# Replacement trials on a minibinder for a Legionella regulatory protein

Target, Regulatory protein (GGDEF domain) from Legionella, possibly one domain of it: MHLKQLIYTSKALPQVKTQDIEDIWEQSTVNNKKHGVTGVLLFNKFKFVQILEGDCAAISSLYHLITQDKRHHDVLLIGCQDIVERDFPFWSMGYIAEIMVNKSIILRYSSDEEFQPEQMKYESLRRMLIQLSASKLNMT

Starting binder, the first current lead: MLTVEEAREYVREQVKELKYNKEQLRVQIKGVEIPMYAMAKNEEDREEYRIFIKVAKEVLEEM

Structure prediction before any mutation:
Amino acid sequence: MHLKQLIYTSKALPQVKTQDIEDIWEQSTVNNKKHGVTGVLLFNKFKFVQILEGDCAAISSLYHLITQDKRHHDVLLIGCQDIVERDFPFWSMGYIAEIMVNKSIILRYSSDEEFQPEQMKYESLRRMLIQLSASKLNMT
Amino acid sequence: MLTVEEAREYVREQVKELKYNKEQLRVQIKGVEIPMYAMAKNEEDREEYRIFIKVAKEVLEEM
Repeated sequence: MHLKQLIYTSKALPQVKTQDIEDIWEQSTVNNKKHGVTGVLLFNKFKFVQILEGDCAAISSLYHLITQDKRHHDVLLIGCQDIVERDFPFWSMGYIAEIMVNKSIILRYSSDEEFQPEQMKYESLRRMLIQLSASKLNMT
Repeated sequence: MLTVEEAREYVREQVKELKYNKEQLRVQIKGVEIPMYAMAKNEEDREEYRIFIKVAKEVLEEM
């Protein structure tokens, strides 16, 4: 078995609604769990950043479907790499909502005024997502 | 551990900084509910999400 990790960015359509978020999460959770895929999805400043981990065939198939999803556009593959262990092993699909984003973590990797994950290096996005997902709602 | 009042002030500050209207805050509250089911590792995590969701809904009602 060959464990892969993939990061992509995309832009949400301006009319994103509550139903769209629920639909994306439900579809991702069911499909990822069935295929042994784990990961995290970040929504911030009308942009998505997603990291996916799993078998090569599963990751390739999921990415293909993601590029055809009409709820976002400008899908950009940042990279795909072999990994020896998962960074997000407990979540079929974690989600980081904008209101819960820790801005001090964002500022370590990007400017506060202009979030441009599509211009970030793979390792920067990986570290950012790990730190954001580890932030607790202890509201500090 | 943060108090409910500290959580409320946090949510109010985020709404101001991000300039959310009422519908935008509703979208964000739904987005927080997703992590509760997918990302909570234990009961302590789930309780923290519940507190945040409760507080965010209270702030929504104030708008």

Everything said here about structure or binding is computed, not measured in a laboratory.

## Trial 1: Q14K/F52M

Problem: In the binder's helix 1, Q14 packs against target I99. In helix 3, F52 rests on target I99, M100 and L137. Describe the change in predicted affinity resulting from Q14K/F52M.

Solution: Predicted affinity holds steady. The current lead changes only when a prediction improves, so it stays as it is. M52 keeps all three of the phenylalanine's contacts, while K14 only grazes N44 and E98. Methionine is also large and hydrophobic, which may be why it can stand in for phenylalanine here.

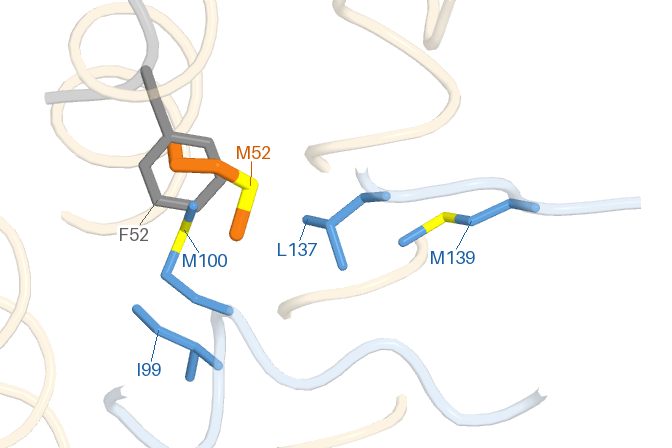
Close-up of F52M, with the old side chain in gray, the new one in orange and target residues I99, M100, L137 and M139 in blue. Dashes in these pictures mark polar contacts in a single prediction; the description keeps to bonds found in a majority of the models.

## Trial 2: R26Y

Problem: R26, in the binder's helix 2, makes only slight contact with target T18. Is the R26Y variant worth synthesizing if the goal is tighter predicted binding?

Solution: No, it is predicted to bind worse. The model does not settle on a position for Y26, so there are no reliable new contacts to describe. Since R26 touches so little to begin with, the contacts do not explain the loss.

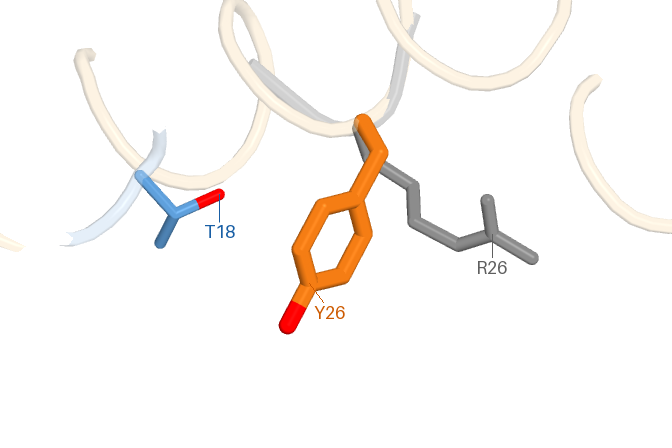
Close-up of R26Y beside target residue T18.

## Trial 3: Y49F/F52L

Problem: Two aromatic residues of the binder's helix 3 change together. Y49 packs on target M100, and F52 covers I99, M100 and L137. What happens to binding of the target when the binder carries Y49F/F52L?

Solution: Binding probably deteriorates. Neither F49 nor L52 is placed with confidence, so the contacts give no firm explanation. Leucine is smaller than phenylalanine and may fill the space at position 52 less well, but the two replacements are not separated here.

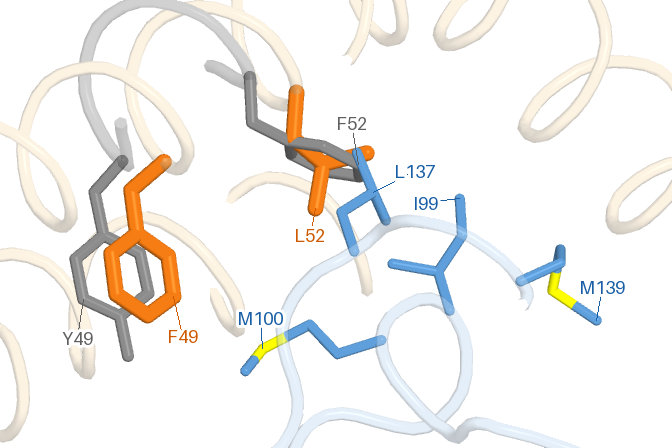
Close-up of F52L and Y49F with target residues I99, M100, L137 and M139.

## Trial 4: M39N

Problem: M39, in the binder's helix 2, packs on target W91, G94 and Y95, and its backbone hydrogen-bonds to W91. Describe the change in predicted affinity resulting from M39N.

Solution: Predicted affinity falls. N39 keeps the backbone bond and the packing on W91, and its side chain gains a hydrogen bond to the backbone of Y95. The packing on G94 and Y95 disappears. The likely reason is that a short polar side chain covers this partly aromatic surface less well than methionine.

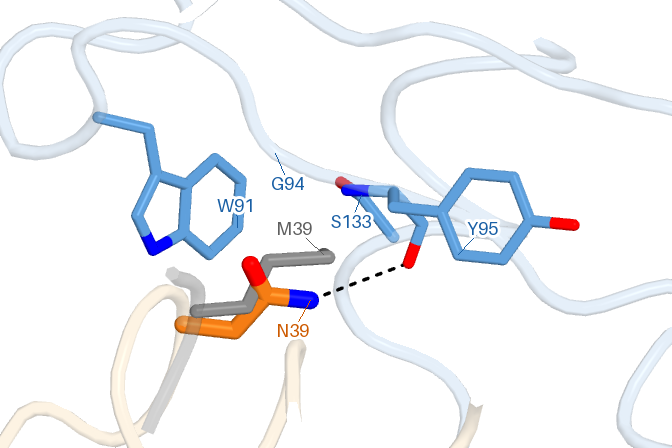
Close-up of M39N with target residues W91, G94, Y95 and S133.

## Trial 5: L2H

Problem: L2 lies in a loop near the start of the binder and packs on target N138 and M139. Is the L2H variant worth synthesizing if the goal is tighter predicted binding?

Solution: Probably not; predicted binding looks unchanged. H2 hydrogen-bonds to the backbone of L137 and packs on M139 and T140, giving up N138. Elsewhere, the backbone bond from M39 to W91 is lost. Histidine's polar contact may simply offset the hydrophobic contact that leucine gave.

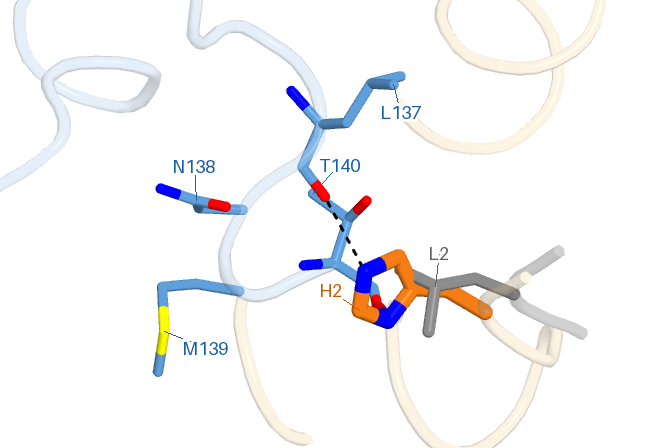
Close-up of L2H with target residues L137, N138, M139 and T140.

## Trial 6: K30N

Problem: K30, in the binder's helix 2, packs on target T18 and E22 and forms a salt bridge with E22. What happens to binding of the target when the binder carries K30N?

Solution: Binding probably deteriorates. N30 has no dependable position in the model. Asparagine is uncharged, so it cannot replace the salt bridge to E22, and that is the likely cost.

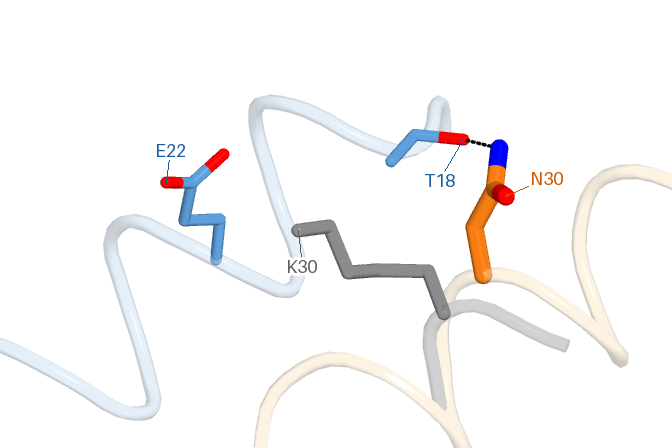
Close-up of K30N with target residues T18 and E22.

## Trial 7: Y10W

Problem: Y10, in the binder's helix 1, uses its side chain to hydrogen-bond to the backbone of target I99. Describe the change in predicted affinity resulting from Y10W.

Solution: Predicted affinity rises, and Y10W is carried forward in a new current lead. W10 keeps the hydrogen bond to I99 and adds packing on M100, V101, N102 and L137. Tryptophan's larger aromatic surface probably accounts for the gain.

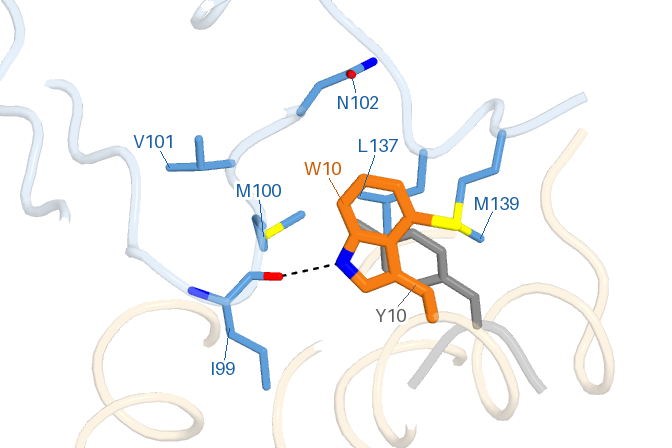
Close-up of Y10W with target residues I99, M100, V101, N102, L137 and M139.

## Trial 8: L18D/A38W

Problem: In the current lead, which now has W10, L18 of helix 1 packs on target E98. A38 of helix 2 makes a backbone hydrogen bond to W91. Is the L18D/A38W variant worth synthesizing if the goal is tighter predicted binding?

Solution: No, it is predicted to bind worse. D18 forms salt bridges with K45 and K103 but sits close to E98, which is also negative. W38 packs on W25, and the backbone bond to W91 is gone. Repulsion between D18 and E98 may contribute, though the pair leaves each replacement's share unknown.

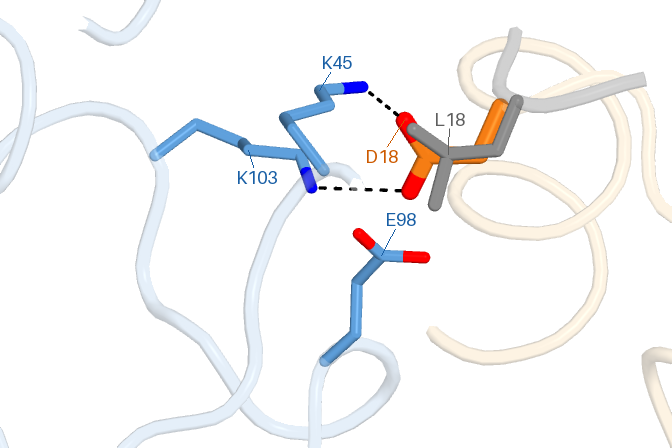
Close-up of L18D with target residues K45, E98 and K103.

## Trial 9: Y20F

Problem: Y20 sits in the loop after the binder's helix 1, hydrogen-bonding to target E98 and packing on I99. What happens to binding of the target when the binder carries Y20F?

Solution: Binding probably deteriorates. F20 still packs on I99 but no longer bonds to E98. The two side chains differ only by a hydroxyl group, so the missing hydrogen bond is the likely cause.

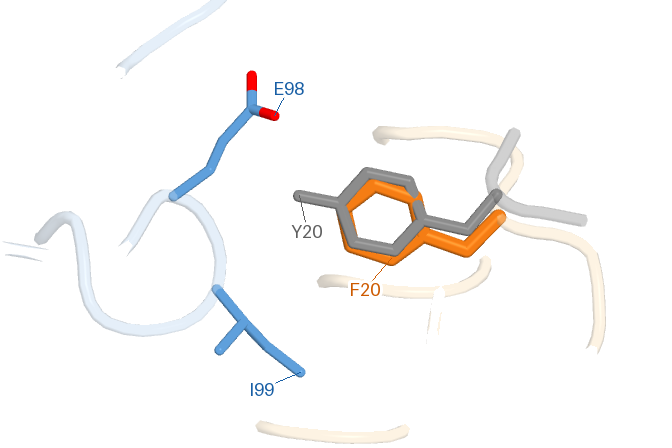
Close-up of Y20F with target residues E98 and I99.

## Trial 10: V32I/D45N

Problem: V32, in the binder's helix 2, packs on target M100. D45, in helix 3, has no lasting contact with the target. Describe the change in predicted affinity resulting from V32I/D45N.

Solution: Predicted affinity falls. I32 keeps M100 and adds A97, while N45 only brushes W91. Elsewhere, W10 loses its packing on M100. The bulkier isoleucine may disturb its surroundings, but the two replacements are not separated and the contacts leave the cause open.

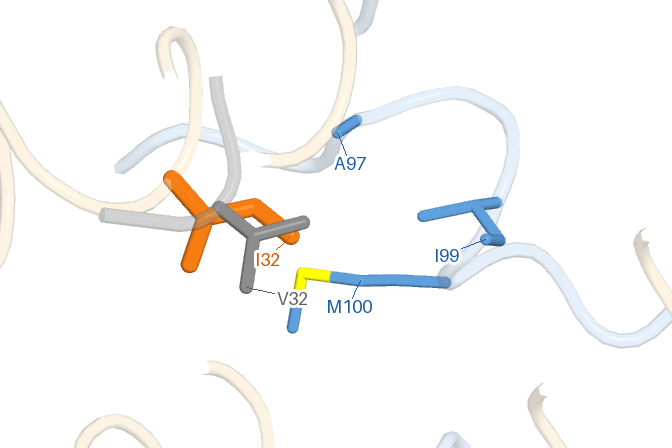
Close-up of V32I with target residues A97, I99 and M100.

## Trial 11: Q14K/I34M

Problem: In the current lead, Q14 packs on target I99 and its side chain hydrogen-bonds to the backbone of E98 and I99. I34, in helix 2, packs on I21 and W25. Is the Q14K/I34M variant worth synthesizing if the goal is tighter predicted binding?

Solution: Yes, likely worth it, and both replacements enter the new current lead. K14 stays packed on I99 and hydrogen-bonds to the backbone of V101 instead. M34 keeps I21 and W25 and adds E22. Methionine's longer side chain may explain its wider reach, but the predicted gain belongs to the pair, since neither replacement is tested alone.

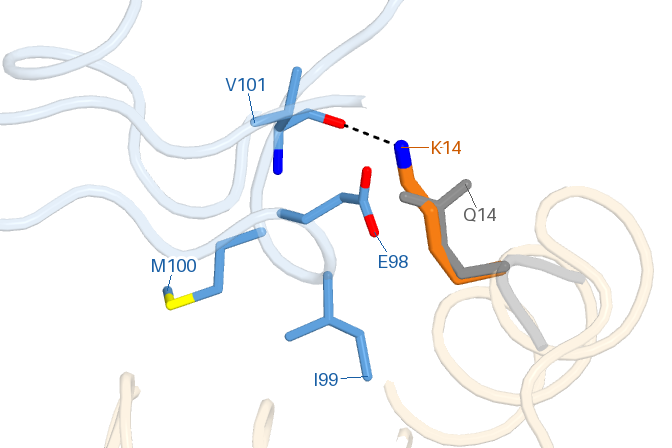
Close-up of Q14K with target residues E98, I99, M100 and V101.

## Trial 12: P35S

Problem: P35, in the binder's helix 2, packs on target W25 and Y95. What happens to binding of the target when the binder carries P35S?

Solution: Binding probably improves, and P35S joins the current lead. S35 gives up the packing but hydrogen-bonds to the backbone of Y95. Nearby, M34 now reaches Y95 and M39 reaches S133, while K41 loses W91. The likely benefit is a polar side chain that can bond to the target's backbone, which proline's cannot.

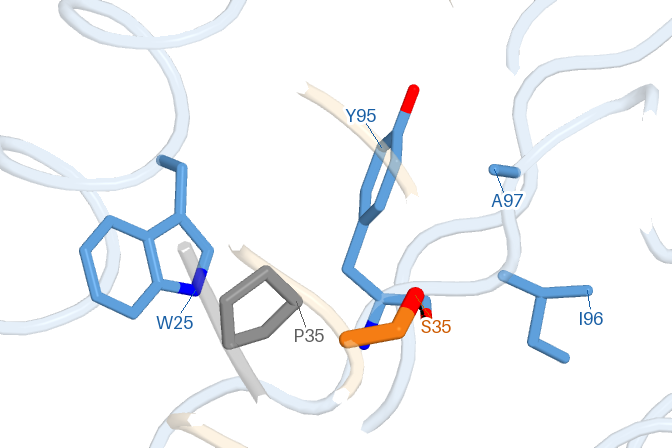
Close-up of P35S with target residues W25, Y95, I96 and A97.

## Trial 13: M34D

Problem: M34, now part of the current lead, packs on target I21, E22, W25 and Y95. Describe the change in predicted affinity resulting from M34D.

Solution: Predicted affinity falls sharply. D34 packs only on W25 and lies close to E22, another negative charge. Losing hydrophobic contact while placing like charges together is the probable reason.

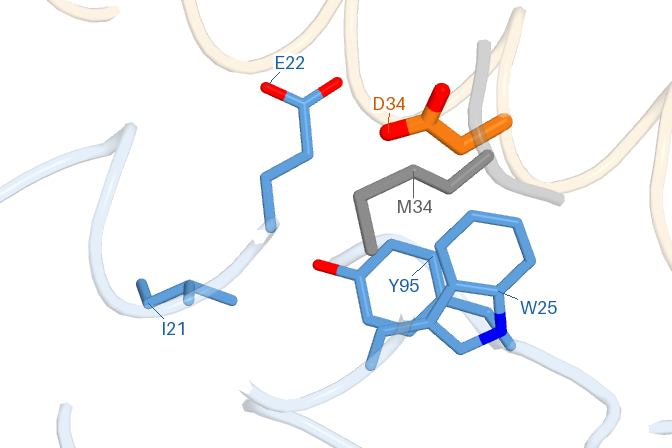
Close-up of M34D with target residues I21, E22, W25 and Y95.

## Trial 14: Y20S/K30R

Problem: Y20 hydrogen-bonds to target E98 and packs on E98 and I99. K30 packs on T18 and E22 and forms a salt bridge with E22. Is the Y20S/K30R variant worth synthesizing if the goal is tighter predicted binding?

Solution: No, it is predicted to bind worse. S20 has no lasting contact with the target, whereas R30 repeats every contact of K30. The small serine's loss of the tyrosine contacts is the likelier cause, though this trial alone does not separate the two.

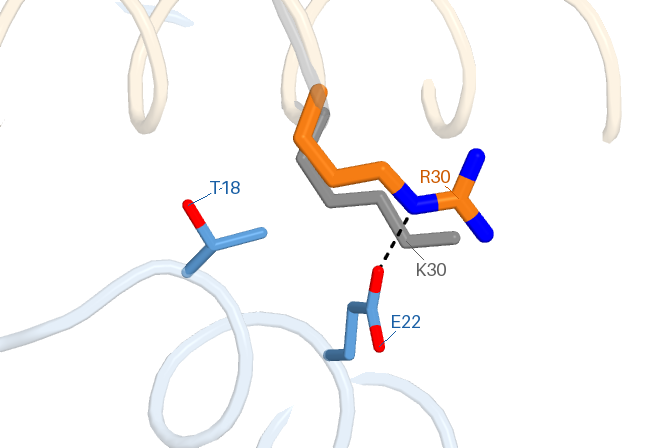
Close-up of K30R with target residues T18 and E22.

## Trial 15: Q28K

Problem: Q28, in the binder's helix 2, packs on target E98 and I99, and its side chain hydrogen-bonds to the backbone of both. What happens to binding of the target when the binder carries Q28K?

Solution: Binding probably deteriorates badly. K28 forms a salt bridge with E98, but the hydrogen bonds to the target's backbone and the packing on I99 are gone. Y20 also loses its bond to E98. One new charge pair apparently does not repay the loss of glutamine's several contacts.

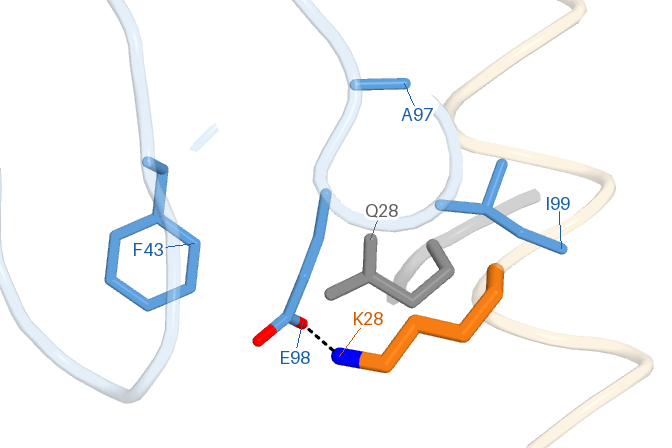
Close-up of Q28K with target residues F43, A97, E98 and I99.

## Trial 16: V32A/M34D

Problem: V32 packs on target M100, and M34 packs on I21, E22, W25 and Y95. Describe the change in predicted affinity resulting from V32A/M34D.

Solution: Predicted affinity falls sharply. A32 still packs on M100. D34 is left with W25 and again sits near the like charge of E22, as it does when M34D is made alone. That replacement probably accounts for much of the loss; the share due to V32A is unknown.

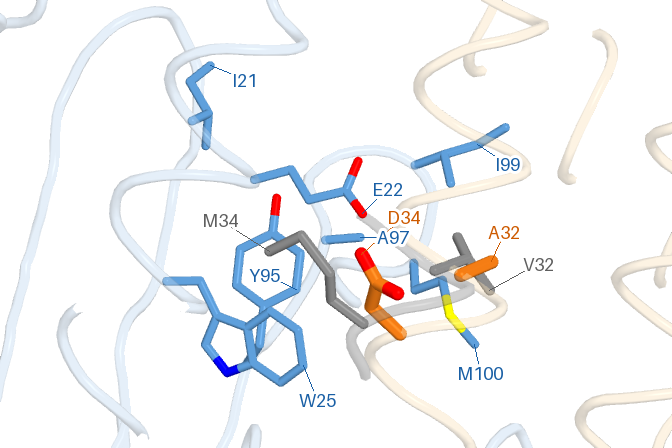
Close-up of M34D and V32A with target residues I21, E22, W25, Y95, A97, I99 and M100.

## Trial 17: K30R

Problem: K30 packs on target T18 and E22 and forms a salt bridge with E22. Is the K30R variant, with no other replacement, worth synthesizing if the goal is tighter predicted binding?

Solution: Probably not; predicted binding looks unchanged, and the current lead keeps its lysine. R30 makes the same contacts, salt bridge included. Both side chains are long and positively charged, which likely makes them interchangeable here.

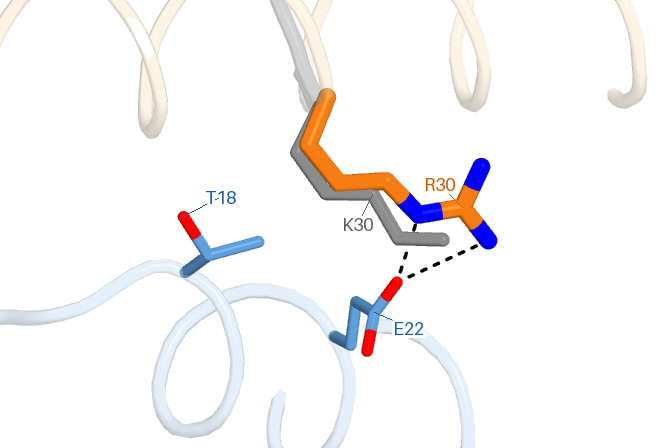
Close-up of K30R, made alone, with target residues T18 and E22.

## Trial 18: Q28W/M39E

Problem: Q28 hydrogen-bonds to the backbone of target E98 and I99 and packs on both. M39 packs on W91, G94, Y95 and S133. What happens to binding of the target when the binder carries Q28W/M39E?

Solution: Binding probably deteriorates badly. Neither W28 nor E39 is placed reliably, so the contacts cannot show how. Tryptophan lacks glutamine's amide group and glutamate brings charge to a largely hydrophobic contact, so either replacement could be at fault.

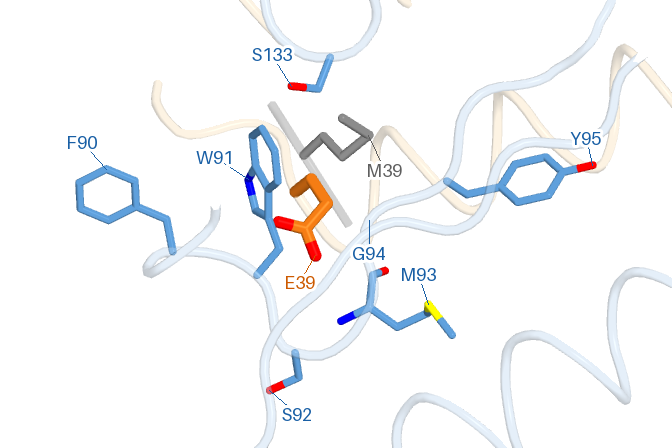
Close-up of M39E, laid onto the earlier design's pose, with target residues F90, W91, S92, M93, G94, Y95 and S133.

## The overall best design

The lead after P35S remains the best. It carries Y10W, Q14K, I34M and P35S, and is predicted to bind far better than the starting design: MLTVEEAREWVREKVKELKYNKEQLRVQIKGVEMSMYAMAKNEEDREEYRIFIKVAKEVLEEM

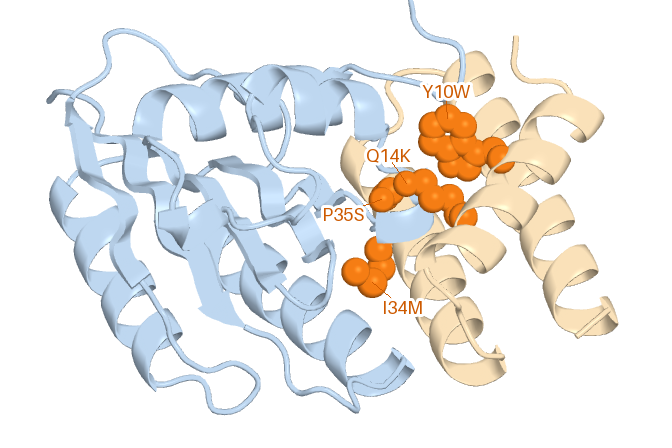
The whole final complex, with the target in pale blue, the binder in pale orange and the side chains that differ from the start as orange spheres.

## What this target wants from a binder

The predictions favor a broad aromatic side chain at position 10, where tryptophan covers target V101, N102 and L137 while bonding to the backbone of I99. They favor tyrosine at 20, which both packs on I99 and bonds to E98; phenylalanine is predicted to do worse, as is serine, though serine was tried only in a pair. Glutamine suits 28 because it bonds to the backbone of E98 and I99, and lysine there is a costly exchange in the model.

Along helix 2, position 30 needs a long positive side chain to meet E22, and lysine and arginine appear equivalent. Position 34 wants a hydrophobic one such as methionine against I21, W25 and Y95; aspartate is strongly disfavored. Serine at 35 is predicted to do better than proline, and methionine at 39 better than asparagine.

Some lessons stay tentative. Lysine at 14 is neutral in one pair and part of a predicted gain in another, so its own value is unclear. At 52, methionine appears tolerated, while leucine was tried only alongside Y49F, in a pair predicted to be weaker. Position 2 appears to accept leucine or histidine.

The main things to avoid, as the predictions have it, are negative charge near E22, loss of the positive charge that faces it, and giving up side-chain bonds to the target's backbone around E98 and I99 for a single new charge pair.